# Minibinder variants against an Actinomycetes PIN domain protein

The target is a PIN domain-containing protein from Actinomycetes, and the sequence used here may be one domain of it. Its site combines an N-terminal loop, a helix face and neighbouring strands, offering both hydrophobic side chains and exposed backbone.

Target sequence: MASGGLVRTVVYDTGALLAADRGSPDFLALHDELSAARVRPVVPVVVLAQAWRGGPQHRVSRILKGCDIVADDERIGRAAGVACGASGTADIVDAIVVVTAVQHQAAVITSDADDLRHLADSIGMKLSLFEV

Starting minibinder, 83 residues: SESRKQLKDLAENVIIYRILDRVSPILKKDPEKGDKVEALTKAKVAASGDTSSVGVALALKEAAKEVLPAGTMARIIKAARSQ

Structure prediction before any mutation:
Amino acid sequence: MASGGLVRTVVYDTGALLAADRGSPDFLALHDELSAARVRPVVPVVVLAQAWRGGPQHRVSRILKGCDIVADDERIGRAAGVACGASGTADIVDAIVVVTAVQHQAAVITSDADDLRHLADSIGMKLSLFEV
Amino acid sequence: SESRKQLKDLAENVIIYRILDRVSPILKKDPEKGDKVEALTKAKVAASGDTSSVGVALALKEAAKEVLPAGTMARIIKAARSQ
Repeated sequence: MASGGLVRTVVYDTGALLAADRGSPDFLALHDELSAARVRPVVPVVVLAQAWRGGPQHRVSRILKGCDIVADDERIGRAAGVACGASGTADIVDAIVVVTAVQHQAAVITSDADDLRHLADSIGMKLSLFEV
Repeated sequence: SESRKQLKDLAENVIIYRILDRVSPILKKDPEKGDKVEALTKAKVAASGDTSSVGVALALKEAAKEVLPAGTMARIIKAARSQ
């Protein structure tokens, strides 16, 4: 199986929330299965900032009610900065997603697994990634 | 499709994580059962040929079900699904 290893939870990136916004059947089905298993996906607050435009975004609102929205702190910020330096990317949101997922022992639900894999590889971390 | 199967398997992956997280301390407190579970896990991995972390985790879960009392495992599985 090409998917990642055993995980404690999941993180949604911006692409996942945008998939929800446009009504992606695959994403909505995944979210419903996670909810049935009583998994509350983690959403970094910067991901929320990228996806939320003030509404109406009814599907995003519904998804977020089942999620844990978490702020970063100094430790995450420093780790994200290291990841940006190591990978050569300036995408701080992707870096925060990756380091947050590492911290939570999480798989990431994303629209672009290759970018996140590059980031994780650059800091020597193996990350479970699921594209939607 | 295969993408959809992978996404559905993710929720079960989390549940397996929760099961093993609850089994681990029991086995640490009982080295004899811990040794039995370890040996059975290795045998199951060898039989399946699946050395991925998920494959090993599934083998460990099945080994624990064979070694630990059925009531203990039933409670652990129920708790993992309702966590």

All structures, and all judgements of whether binding rises, falls or holds, are computed rather than measured.

The starting binder lays helix 1 across the site, from target L30 and F130 at one end to target L6 and R8 at the other. Its helix 3 also meets the target's N-terminal loop. Each round makes substitutions in the best design so far and is compared with it.

## Round 1: A11S

Swapped into the starting design, A11S leaves predicted binding about the same. Binder A11, in helix 1, only grazes target E33, L34 and A37. Serine adds a hydrogen bond to target E33, but binder I15 loses its contact with target A37. The gain and loss may cancel, and the substitution is not kept.

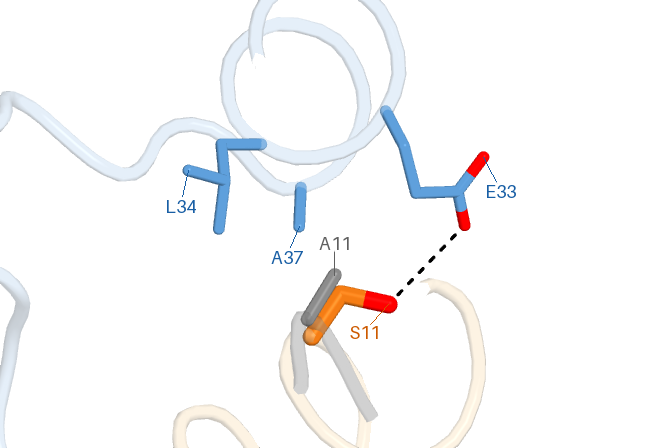
A11S beside target E33, L34 and A37, with the old side chain gray, the new one orange and target residues blue. These views use one predicted model apiece and draw its polar contacts as dashes; the discussion ignores those that don't recur across predictions.

## Round 2: L10Y+N13W

The pair L10Y+N13W is predicted to underperform the starting design by a wide margin. In helix 1, binder L10 rests against target V10 and F130, while binder N13 touches target L6 and hydrogen-bonds to the backbone of target G5 and V7. The variant has no reliable placement on the target. Two large rings may crowd the interface, and tryptophan lacks asparagine's amide, but their effects cannot be separated here.

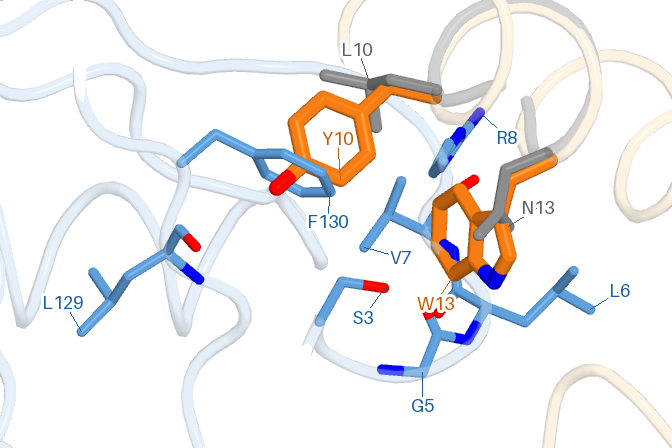
L10Y+N13W laid onto the earlier design's pose, near target G5, L6, V7 and F130.

## Round 3: S53Y+Q83K

S53Y+Q83K weakens predicted affinity. Binder S53, in helix 3, hydrogen-bonds to the backbone of target L6, and the binder's terminal Q83 brushes target R38. The new binding geometry is uncertain. Tyrosine may be too bulky beside the loop, or lysine may be repelled by the target arginine. Neither is kept.

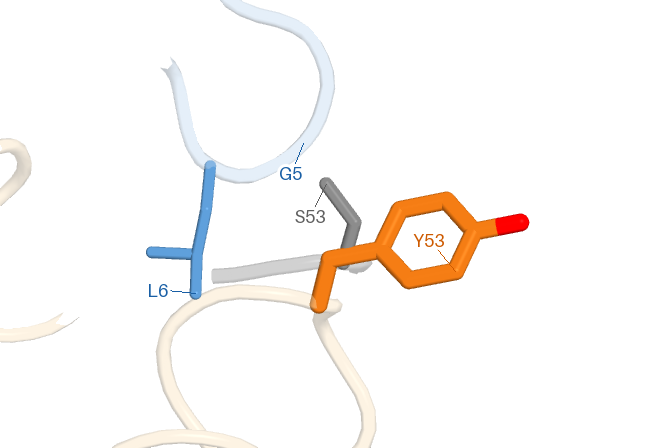
S53Y beside target G5 and L6.

## Round 4: S53P

With S53P, modelled binding stays roughly where it is. Proline gives up the serine's hydrogen bond to target L6 and instead lies against target G4 and G5. Glycines leave their backbone accessible, so close contact with a compact ring may make up for the lost bond. The starting design remains the best so far.

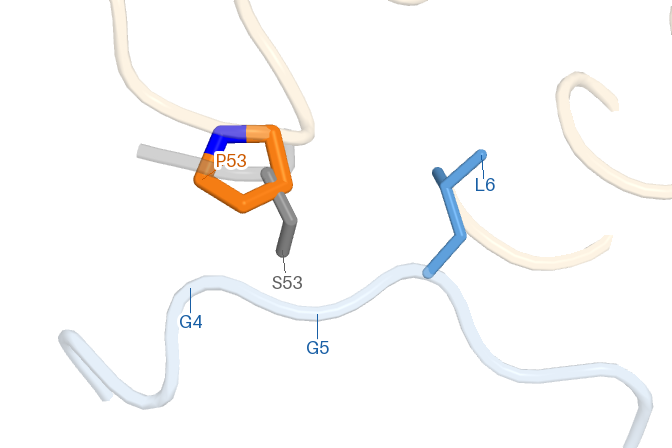
S53P beside target G4, G5 and L6.

## Round 5: L10R+A11L

In the L10R+A11L variant, the predicted interaction keeps about the same strength, but the binder sits differently. Binder position 10 trades its packing against target V10 and F130 for hydrogen bonds to target S128 and the backbone of target G5, plus a backbone-to-backbone bond with target V7. Binder L11 meets target V7, T9 and V39, whereas alanine skims the target helix. This looks like an alternative fit and does not show that arginine suits the original hydrophobic patch. The pair is not carried forward.

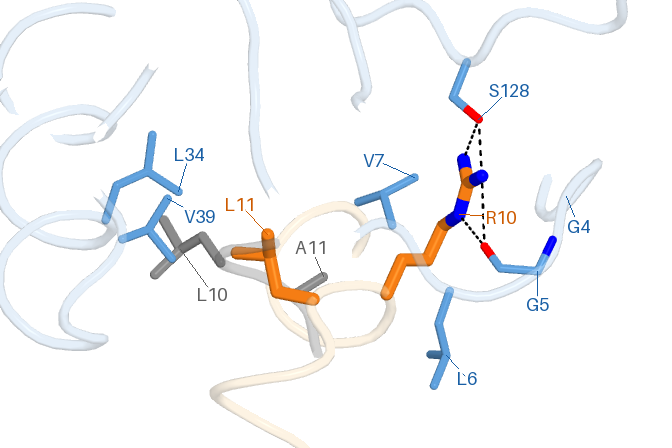
L10R+A11L with the old binder laid onto the new pose, near target G5, V7, V39 and S128.

## Round 6: Q6L

Introducing Q6L severely impairs predicted binding. Binder Q6, early in helix 1, lies against target F130. Leucine might seem a natural partner for that ring, yet the variant cannot be placed with confidence. The contacts do not explain the loss, and glutamine stays.

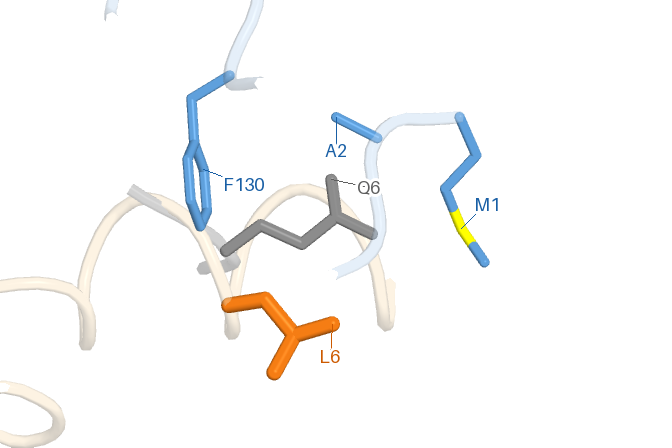
Q6L near target M1, A2 and F130.

## Round 7: A57F

Set against the best design so far, A57F falls short in predicted binding. Binder A57, in helix 3, presses its methyl group against target L6, which binder N13, I16 and Y17 also surround. No dependable arrangement emerges for the variant. There is probably too little room for a phenyl ring around this leucine.

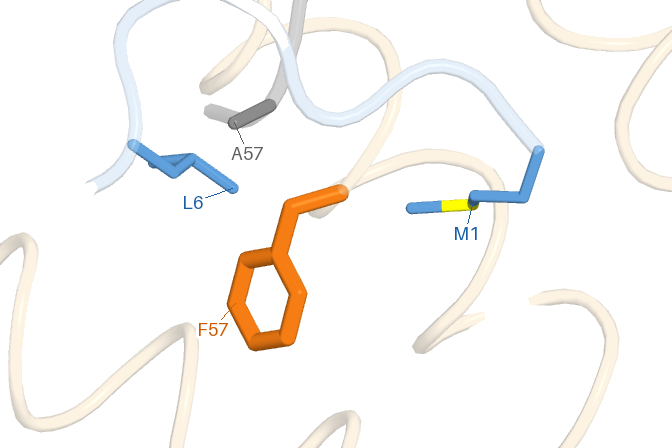
A57F near target M1 and L6.

## Round 8: V14Y

V14Y sharply weakens predicted affinity. Binder V14 sits midway along helix 1, against target R8 and V39. Where the tyrosine variant would dock is unclear. A short branched side chain appears to fit here, while a long ring with a polar tip may hold the helix off the surface.

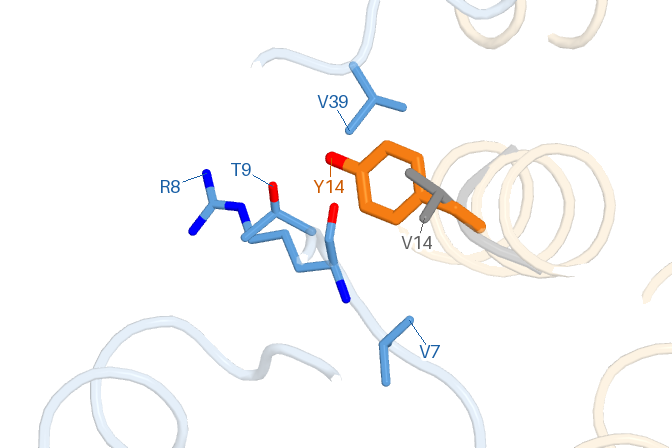
V14Y laid onto the earlier design's pose, near target V7, R8, T9 and V39.

## Round 9: K8N

With K8N, computed binding drops steeply. Binder K8, in helix 1, lies along target E33, putting a positive side chain beside a negative one. Asparagine is shorter and neutral, so it plausibly gives up both reach and attraction, though the variant's placement is too uncertain to confirm this.

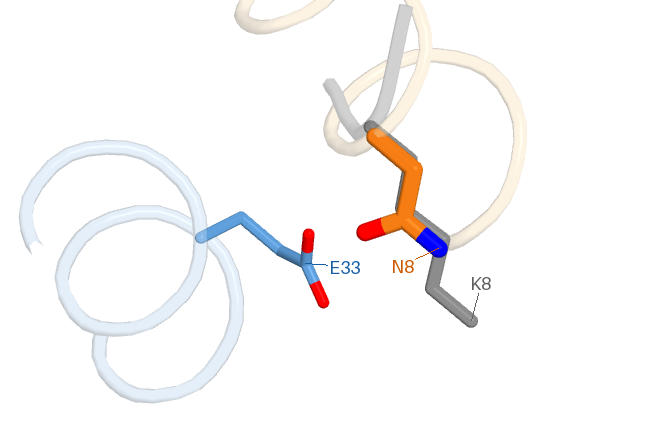
K8N beside target E33.

## Round 10: L10F

In the L10F variant, the modelled interaction is greatly weakened. Leucine's fit against target V10 and F130 gives way to a poorly defined complex. Phenylalanine is also hydrophobic, so size or shape is the likely problem. This suggests that the tyrosine in round 2 could be harmful by itself.

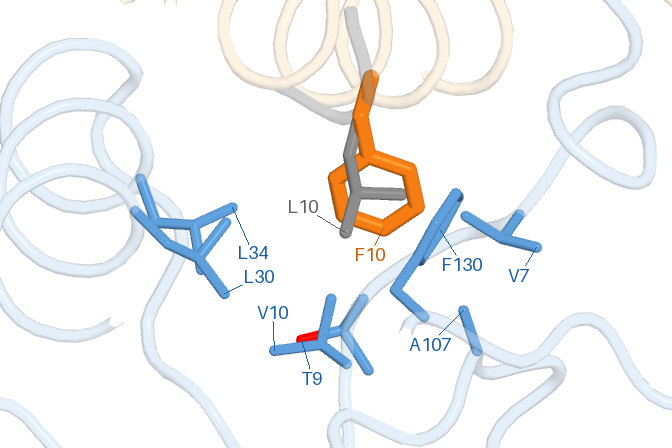
L10F among target V10, L30, L34, A107 and F130.

## Round 11: L20H

Placed in the starting design, L20H boosts predicted binding. Binder L20, in helix 1, has only marginal contact with target L6, and histidine makes no lasting target contact. Elsewhere, binder V54 in helix 3 gains packing against target L6. The benefit may therefore be indirect, through how the helices settle around the loop. This variant becomes the best design so far.

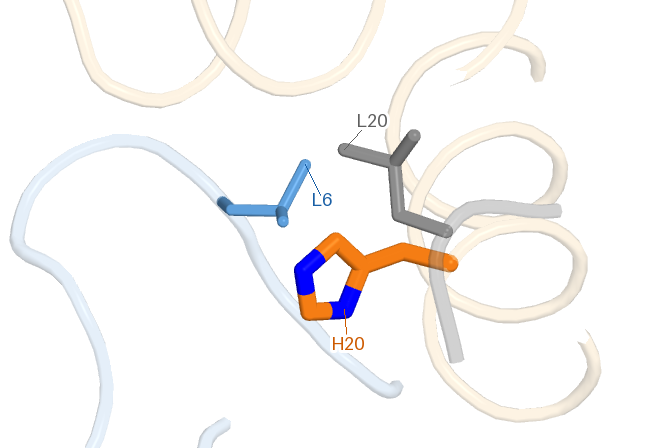
L20H near target L6.

## Round 12: N13I+R81E

The pair N13I+R81E ranks far below the L20H design in predicted binding. Isoleucine's side chain cannot replace the hydrogen bonds from binder N13 to the backbone of target G5 and V7. Binder R81, in helix 4, only skims target A37 and R38, and glutamate reverses its charge. The variant has no trustworthy bound structure. The missing amide is a plausible cause, but the charge reversal may contribute.

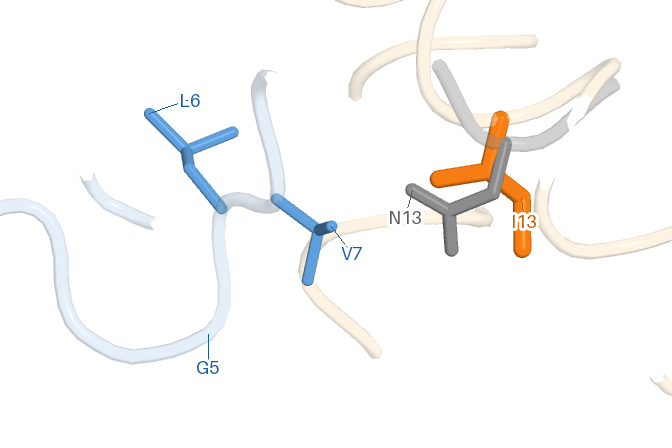
N13I beside target G5, L6 and V7.

## Round 13: V14I+Y17F

V14I+Y17F lowers expected affinity. At binder position 14, isoleucine keeps target V39 but exchanges target R8 for V7 and T9. One helical turn along, phenylalanine keeps target L6 and R8 but loses target V7 and, lacking a hydroxyl, the hydrogen bond to target Q105.

Binder S53 gains contact with target G5, but binder N13 loses its bonds to the target backbone and binder I16 leaves target L6. Together, these conservative substitutions seem to disturb the hold on the loop, and they are not kept.

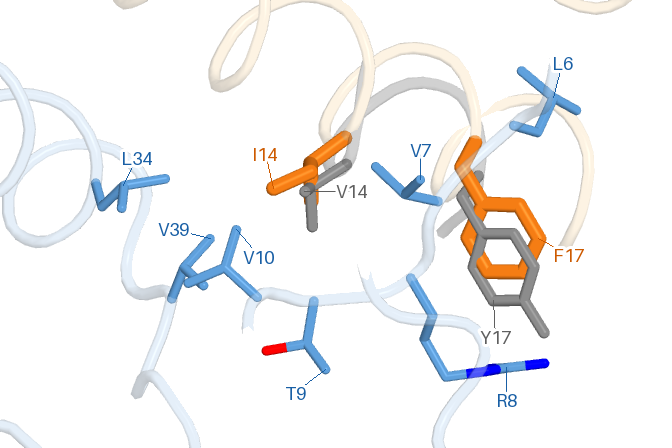
V14I+Y17F among target L6, V7, R8, T9 and V39.

## Round 14: E2M+L7R

With E2M+L7R, predicted binding rises substantially. Binder E2, in the N-terminal loop, has no stable partner on the target, whereas methionine settles against target L30 and F130. Those are the residues that binder L7 covers beforehand. Arginine at position 7 lies instead along target A29, L30 and E33. Binder S1 also gains packing and a hydrogen bond with target D26, and binder Y17 adds packing against target Q105.

Methionine plausibly takes over the hydrophobic patch while arginine brings positive charge to an acidic helix face, although neither is tested alone. Both are carried forward with L20H.

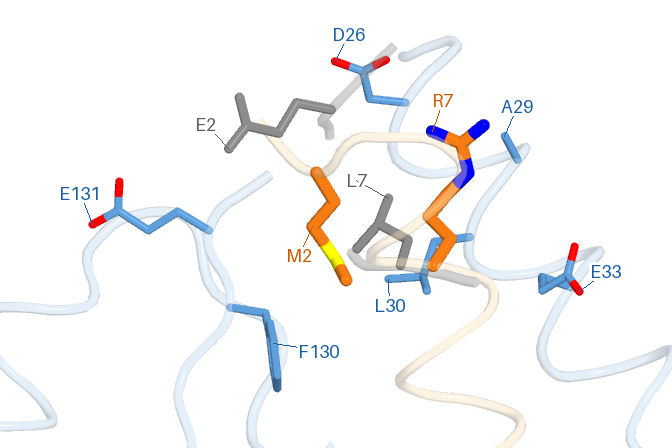
E2M+L7R near target D26, A29, L30, E33 and F130.

## Round 15: I16L+L60Y

In the I16L+L60Y variant, predicted binding is roughly preserved. Binder position 16, in helix 1, goes from packing against target L6 to grazing it. In helix 3, binder Y60 reaches target M1, whereas leucine has no regular contact.

Binder H20 gains contact with target S3, and binder S82 gains a backbone hydrogen bond with target R38. However, binder N13 loses its bond to target G5 and binder V54 leaves target L6. These changes appear to balance, and the pair is not kept.

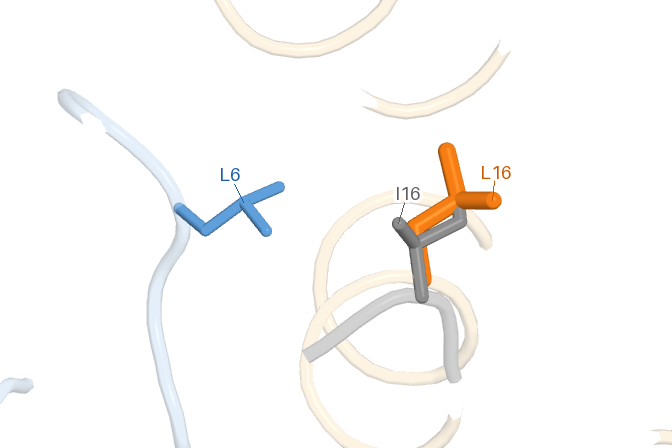
I16L beside target L6.

## Round 16: S53P

Added to the E2M+L7R+L20H design, S53P makes little difference to predicted binding. Here binder S53 only brushes target G4, G5 and L6. Proline rests against target G5, and binder S82 gains a backbone hydrogen bond with target R38. As in round 4, a compact residue seems tolerated without a net benefit, so serine stays.

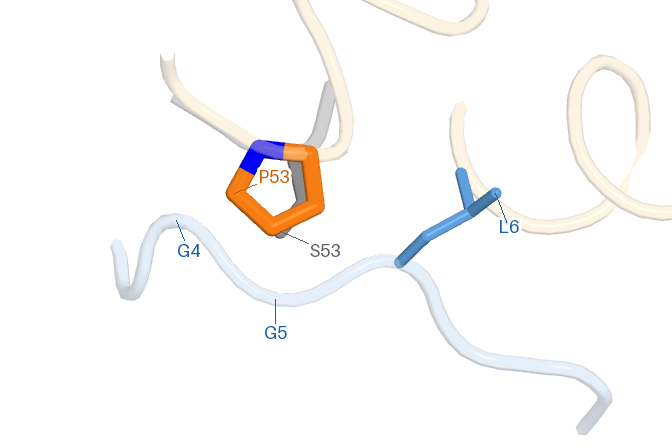
S53P near target G4, G5 and L6.

## Round 17: R18Y

R18Y is predicted to trail the best design so far by a large margin. Binder R18, in helix 1, hydrogen-bonds to the backbone of target A37 and R38, at the end of the target helix. Tyrosine instead lies against target R8 and bonds to its backbone. Binder A11 gains contact with target E33, while binder Y17 loses packing against target Q105. Arginine suits the free carbonyls at a helix's C-terminal end, and the new contacts apparently cannot replace that interaction.

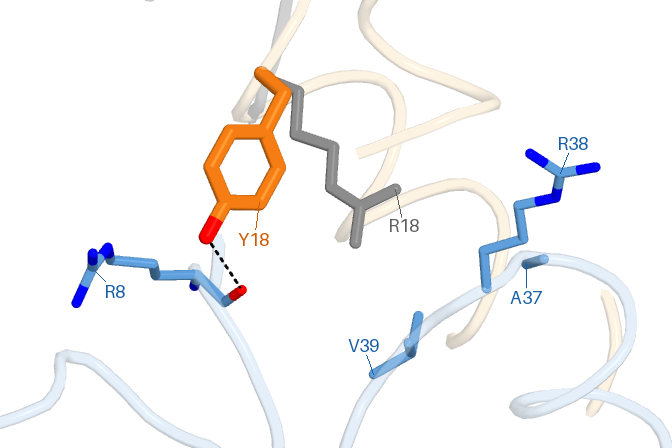
R18Y near target R8, A37, R38 and V39.

## Round 18: I16L

On its own, I16L improves predicted affinity. Both isoleucine and leucine sit against target L6, so the contacts do not explain the gain. Leucine's greater preference for helices, or its different branching, may help. The neutral result in round 15 suggests that L60Y offsets the benefit there. I16L is carried forward.

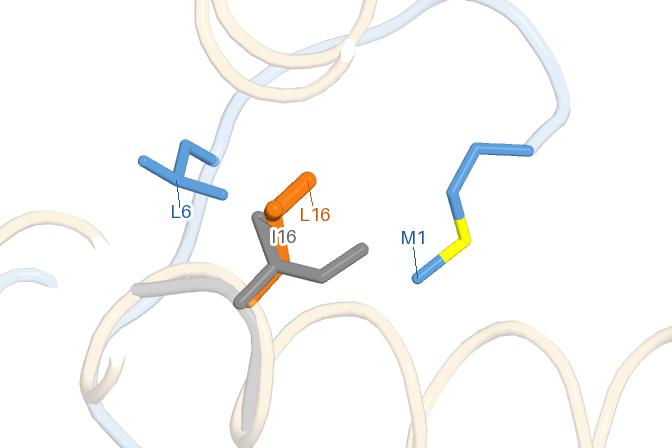
I16L near target M1 and L6.

## Round 19: L10M+D50W

With L10M+D50W, modelled binding goes down. Methionine keeps leucine's contacts with target V10 and F130 and extends to target L34 and I109, while binder D9 gains contact with target M1. Binder position 50, in a loop, has no persistent target contact before or after. The added contacts do not account for the decline, which could reflect methionine's flexibility or an unpartnered tryptophan. Neither substitution is kept.

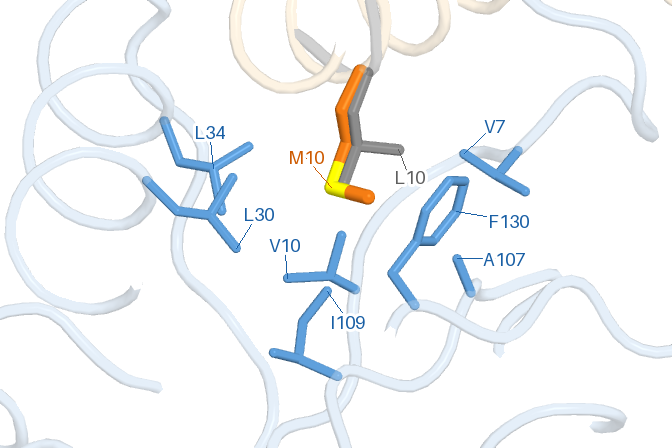
L10M among target V10, L34, I109 and F130.

## E2M+L7R+I16L+L20H

The best design overall carries E2M+L7R+I16L+L20H. It is predicted to bind far better than the start, and its interface is modelled with confidence.

Final sequence: SMSRKQRKDLAENVILYRIHDRVSPILKKDPEKGDKVEALTKAKVAASGDTSSVGVALALKEAAKEVLPAGTMARIIKAARSQ

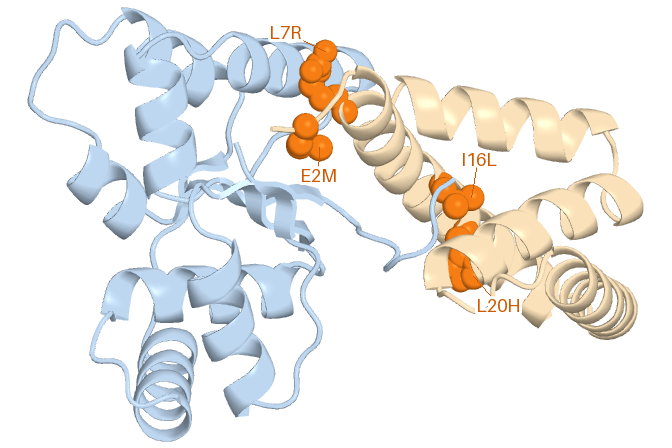
The whole final complex, with the target pale blue, the binder pale orange and side chains that differ from the start as orange spheres.

## What this target wants from a binder

The predictions favor a binder whose helix 1 combines modest hydrophobic side chains with polar groups that reach the target backbone. Binder L10 fits against target V10 and F130, and binder V14 against target R8 and V39. Around them, binder N13 bonds to the backbone of target G5 and V7, binder Y17 to target Q105, and binder R18 to the backbone of target A37 and R38.

Near the binder's N-terminus, the favored combination is methionine at position 2 over target L30 and F130, with long, positive side chains at positions 7 and 8 along the target helix. Around target G4, G5 and L6, the models prefer leucine at binder position 16 and compact residues at 53, 54 and 57. Histidine is favored over leucine at position 20 without needing a direct contact.

The predictions argue against aromatic rings at binder positions 10, 14, 18 and 57, leucine at 6 and asparagine at 8. Replacing binder N13 or placing a large ring at 53 also looks risky, although that evidence comes only from paired substitutions. Extra contacts alone do not ensure better predicted binding.